User: The target is a universal stress protein from Nitrosopumilales: MVITTKKILVPLDGSKNALRGLDMAIHIARQSHGTITALSVKSVPGIYALHPLGFLDFNSMTEIKKLLDEAKLRAAKRGIQLTGKTIAGDPGYDIARFANNSKNGIDLVVIGARGRSPAKEFILGSVSNYVVHKSKKPVLVVK
The starting minibinder is: MAINIEGLKPSELREFKEEILELLKNNLEEAEGDPEARREYIEYIAEVMEAFDKQFEKAEKKQ

Modelled complex:
Amino acid sequence: MVITTKKILVPLDGSKNALRGLDMAIHIARQSHGTITALSVKSVPGIYALHPLGFLDFNSMTEIKKLLDEAKLRAAKRGIQLTGKTIAGDPGYDIARFANNSKNGIDLVVIGARGRSPAKEFILGSVSNYVVHKSKKPVLVVK
Amino acid sequence: MAINIEGLKPSELREFKEEILELLKNNLEEAEGDPEARREYIEYIAEVMEAFDKQFEKAEKKQ
Repeated sequence: MVITTKKILVPLDGSKNALRGLDMAIHIARQSHGTITALSVKSVPGIYALHPLGFLDFNSMTEIKKLLDEAKLRAAKRGIQLTGKTIAGDPGYDIARFANNSKNGIDLVVIGARGRSPAKEFILGSVSNYVVHKSKKPVLVVK
Repeated sequence: MAINIEGLKPSELREFKEEILELLKNNLEEAEGDPEARREYIEYIAEVMEAFDKQFEKAEKKQ
């Protein structure tokens, strides 16, 4: 029997929706004996993706580091290893690309939904919607 | 593109350099299958390292 790899990708942007995604991913990882990769994508215009330093500043990078450190602690408190990564690019595109890259070994994407209202017509934000459509891996959207 | 790292204290420069290089390394890893993008990232990383080294020299002399 082949044991399914349980590496879970959790995109993080500091929102409450992303935190709910993280909590769900921790719950799943506890059941599967899995690990989490938390990915923060620092948004830069596509033309500058190869040379992003002009769009990066010390304060924003420090806040991303704090976000990932807090996520690592939150997972560790529940016995789950979390590895944080930051890349520069386009959030939807690069989350999907990260998940689809076989070298990353991602089995599942857990992403927070973003609604514009309680109305059901806006249950996904633009990033989560793009990831759902472009990911080759299963995607769990957490409301 | 000009690097906006002027005015940072030595400790801030060290932290920012670590974060930027880790970010660029991650982007380089995700550029698998795109040799031209990987080459441009490698060249850019070298430019970034040189820019930080020059800025460290400036920051130390102002102490």
How does it sit?

Model: Its first helix makes most of the contacts. Binder Phe16 lies against target Asp57, Phe58 and Met61, while binder Leu23 reaches Leu56, Met61 and the target strand from Thr86 to Ala88. The second helix covers target Ala49 through Leu53. All structures and outcomes here come from computation, not experiment. Each design alters the template, meaning the best design so far.

User: Estimate whether E15K with L23F improves, impairs, or maintains binding.

Model: Likely impairs, severely. Binder Glu15 touches target Phe58 in the template, and Leu23 nestles between the target's helix and strand; the new design cannot be placed reliably. The ring may crowd that space, but its effect is inseparable from the charge reversal.

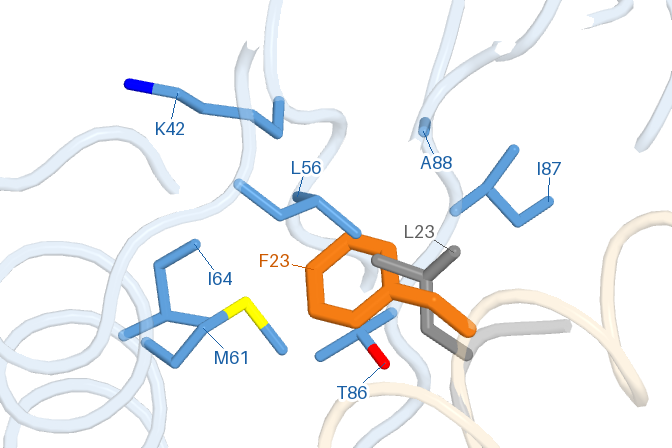
L23F, old side chain gray and new orange, with target residues including Leu56, Met61 and Ile87 in blue. In every panel, a dashed line is a polar contact in that particular model; some don't hold up in repeat predictions, and the text doesn't count them.

User: True or false: M1S strengthens binding to the target.

Model: False; predicted binding gets much weaker. Binder Met1 only grazes target His51, whereas Ser1 makes a backbone hydrogen bond with target Phe58. The binder shifts, and its Leu8 and Glu12 leave that ring, apparently a poor exchange.

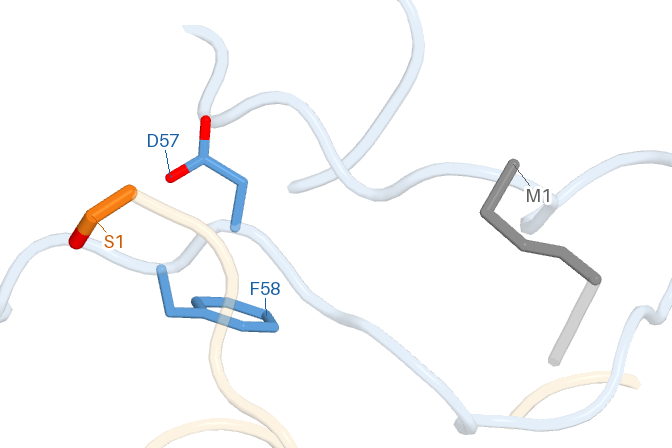
M1S near target Asp57 and Phe58, with the old binder laid onto the new pose.

User: Label the E12Q design as gain, loss, or neutral for binding.

Model: Neutral, as modelled, so the template stays. Both side chains rest against target Phe58, suggesting that the charge matters little here.

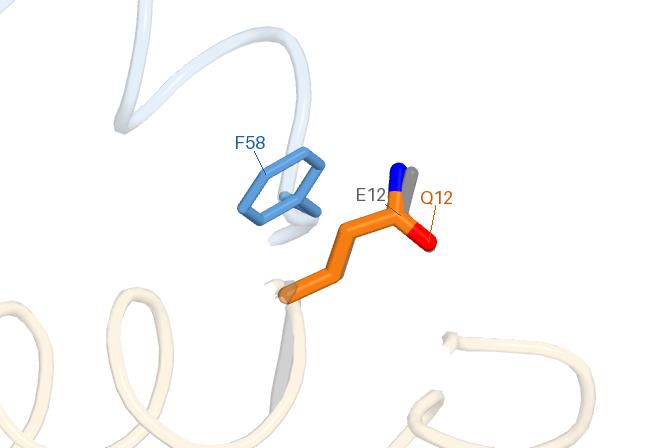
E12Q beside target Phe58.

User: What's the binding outcome of F16L?

Model: A predicted reduction. Leucine retains target Phe58 and Met61 but loses Asp57, and the salt bridge from binder Glu29 to target Lys85 disappears. Although hydrophobic, leucine probably covers less of this patch than the ring does.

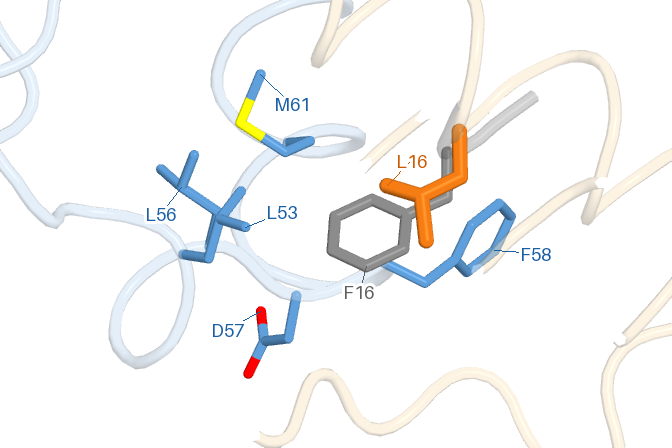
F16L with target Asp57, Phe58 and Met61.

User: Is E12W likely to improve, impair, or maintain binding?

Model: Likely to impair it greatly. Tryptophan still touches target Phe58, but binder Glu15 loses that residue, binder Glu19 loses target Met61, and the Glu29 salt bridge breaks. Since glutamine is tolerated, bulk is a likelier cause than lost charge.

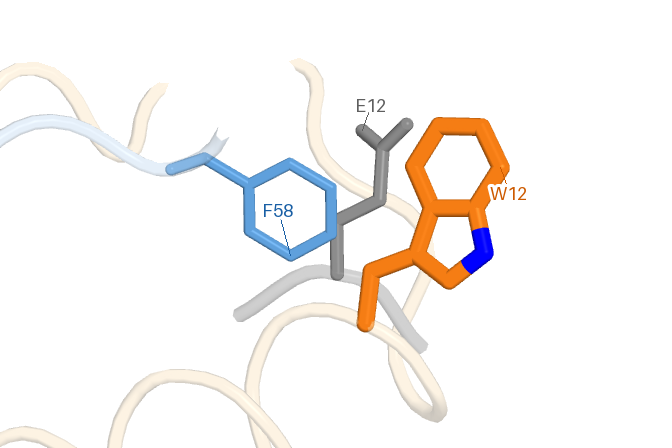
E12W beside target Phe58.

User: True or false: F16M strengthens binding.

Model: False; computed binding is far weaker. No dependable pose emerges, so the new contacts are unknown. Flexible methionine may brace target Phe58 and Met61 less well than a rigid ring.

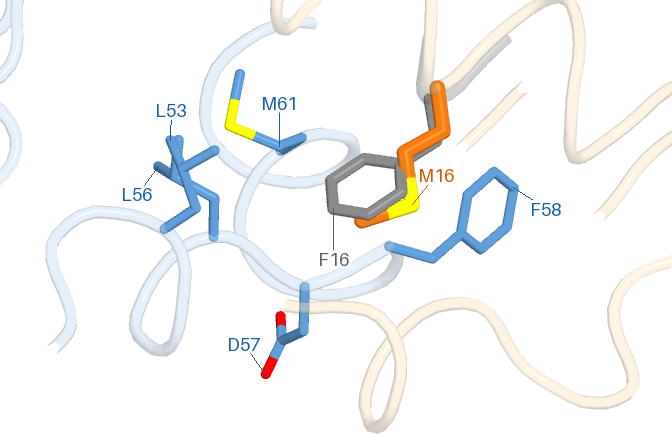
F16M with target Leu56, Phe58 and Met61.

User: Is F16D a gain, a loss, or neutral?

Model: A large predicted loss. Aspartate keeps only target Phe58, and the binder moves, pulling its Leu8, Glu12 and Glu15 off that ring. A short, charged side chain probably suits this oily patch poorly.

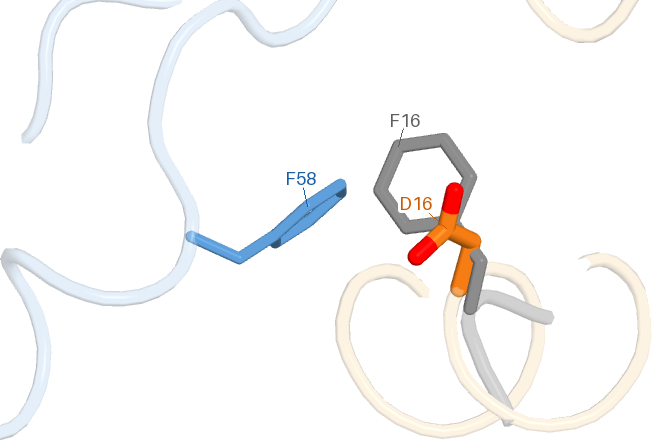
F16D beside target Phe58, with the old binder superimposed on the new pose.

User: What does F16I do to binding?

Model: A steep reduction is predicted, with no trustworthy placement on the target. Hydrophobicity alone seems insufficient here, and isoleucine's branched shape may fit badly where the flat ring lies.

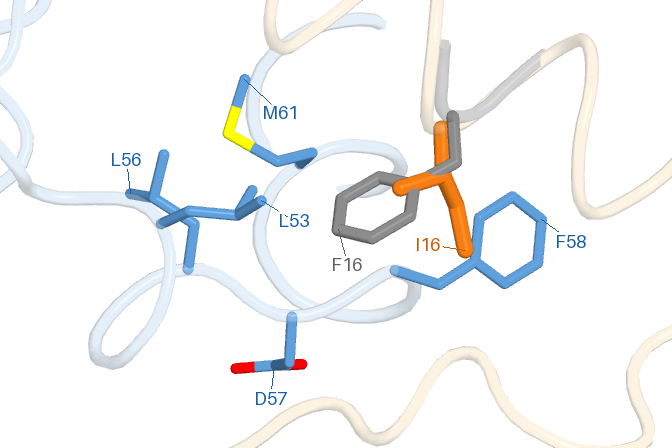
F16I laid onto the earlier design's pose, with target Asp57, Phe58 and Met61.

User: Estimate the effect of E15D on binding.

Model: Likely maintains it, leaving the template unchanged. The shorter aspartate only brushes target Phe58, so glutamate's fuller contact appears to contribute little.

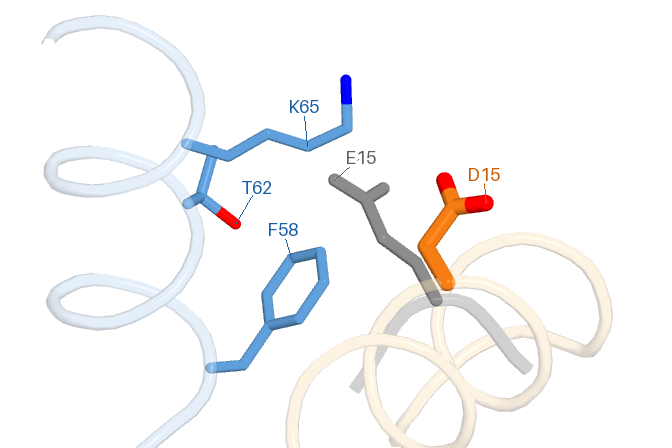
E15D with target Phe58, Thr62 and Lys65.

User: True or false: N27V strengthens binding.

Model: False; binding is expected to weaken sharply. Binder Asn27 touches target Ile87 and hydrogen-bonds to the backbone of Ala88. Valine's side chain cannot make that bond, which may explain why this design's pose is uncertain.

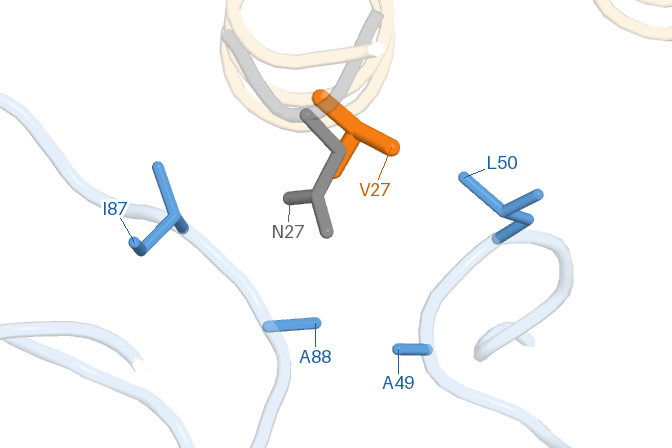
N27V near target Ile87 and Ala88.

User: Label E19L as gain, loss, or neutral.

Model: A predicted gain, and this design becomes the template. Leucine keeps glutamate's contacts with target Met61 and Lys65 and adds Thr62, while binder Phe16 now reaches target Leu56. A nonpolar side chain plausibly better matches methionine and the hydrocarbon parts of threonine and lysine.

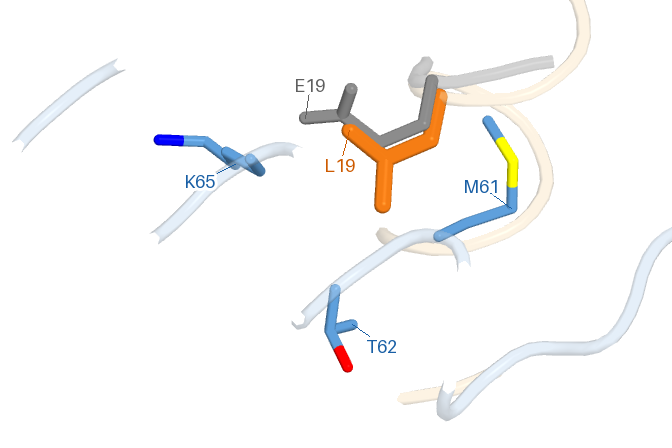
E19L with target Met61, Thr62 and Lys65.

User: What's the binding outcome of E47P?

Model: A modelled reduction. Neither residue touches the target consistently, yet binder Phe16 loses target Leu56 and binder Leu23 loses target Thr86. Proline lacks the backbone hydrogen that helices rely on, so it may act by distorting the second helix.

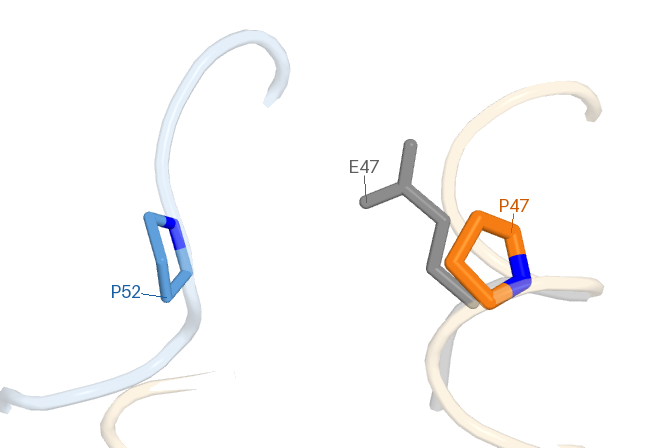
E47P near target Pro52.

User: Does F16T improve, impair, or maintain binding?

Model: Likely impairs. Threonine holds target Phe58 but gives up Leu56, Asp57 and Met61, consistent with this site favoring a broad ring. The contacts don't explain why the setback is milder than with methionine or isoleucine, though the template differs.

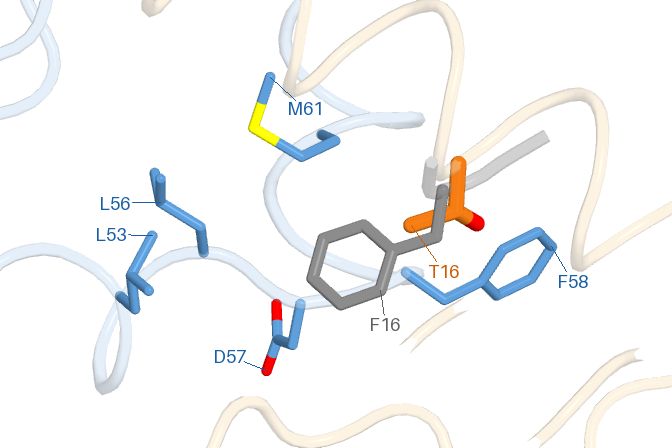
F16T with target Leu56, Asp57, Phe58 and Met61.

User: True or false: L19Y strengthens binding.

Model: False; predicted binding gets weaker. Of leucine's target partners, tyrosine keeps Met61 and loses Thr62 and Lys65. Its long, rigid ring probably fits less snugly along this helix.

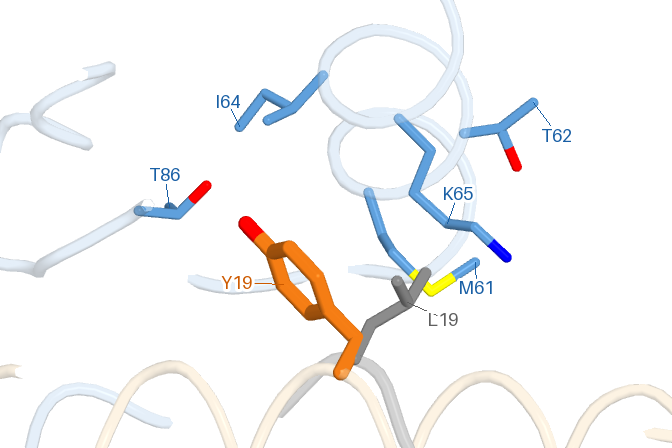
L19Y with target Met61, Thr62 and Lys65.

User: Gain, loss, or neutral for Y44E?

Model: A computed gain, and the swap joins E19L in the template. Glutamate keeps tyrosine's contacts with target His51 and Pro52 and adds Leu53. Binder Glu40 also reaches target His51, and binder Met1 meets target Gly54 and Phe55. The slimmer side chain may let the helix settle better, with its acid near the histidine.

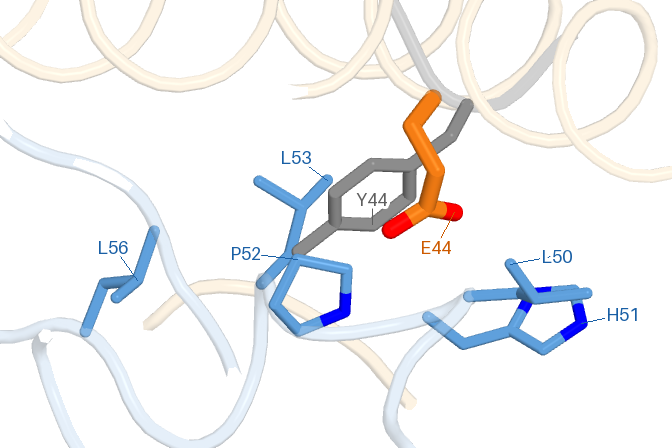
Y44E with target His51, Pro52 and Leu53.

User: What's the binding outcome of I20V with V48A?

Model: A predicted improvement, and both swaps are kept. Binder Val20 still touches target Leu56, and binder Ala48 target Leu53. The binder's Glu40 and Glu44 gain hydrogen bonds to target His51 and its Leu24 meets target Pro52, though its Ala37 leaves target Leu50. Smaller side chains may allow a closer fit, but neither swap can be credited alone.

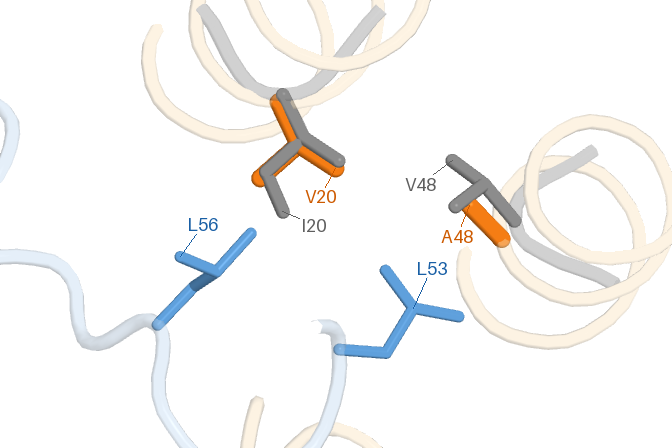
I20V and V48A with target Leu53 and Leu56.

User: Which design is best overall?

Model: The one carrying E19L, I20V, Y44E and V48A, predicted to bind far better than the start, with a confidently modelled interface: MAINIEGLKPSELREFKELVLELLKNNLEEAEGDPEARREYIEEIAEAMEAFDKQFEKAEKKQ

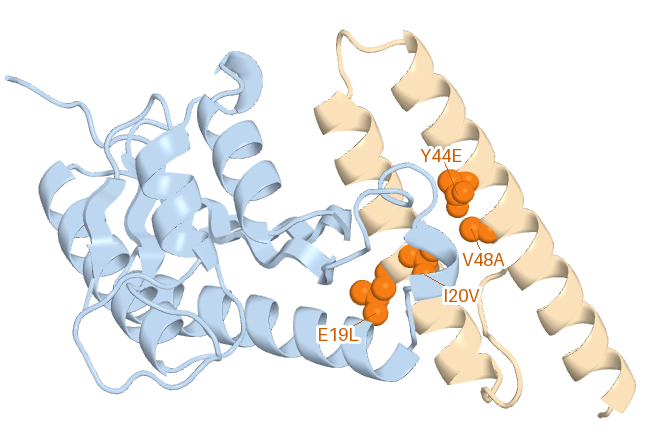
The final complex, target pale blue and binder pale orange, with side chains that differ from the start as orange spheres.

User: What does this target want from a binder?

Model: The predictions favor well-fitted hydrophobic cover over target Leu56, Phe58 and Met61. On the binder, that means phenylalanine at 16, which outperforms every replacement tried, and leucine at 19 over glutamate or tyrosine. They also favor keeping Asn27, probably for its hydrogen bond to the target strand. Binder Leu23 links these patches, though it is never changed alone.

Around target His51, the models favor glutamate over tyrosine at binder position 44, alongside Glu40, with the smaller Val20 and Ala48 as a pair. Binder positions 12 and 15 tolerate conservative polar swaps. The predictions argue against tryptophan at 12, serine at 1, and proline at 47 in the second helix, where a swap can hurt even without steady target contact.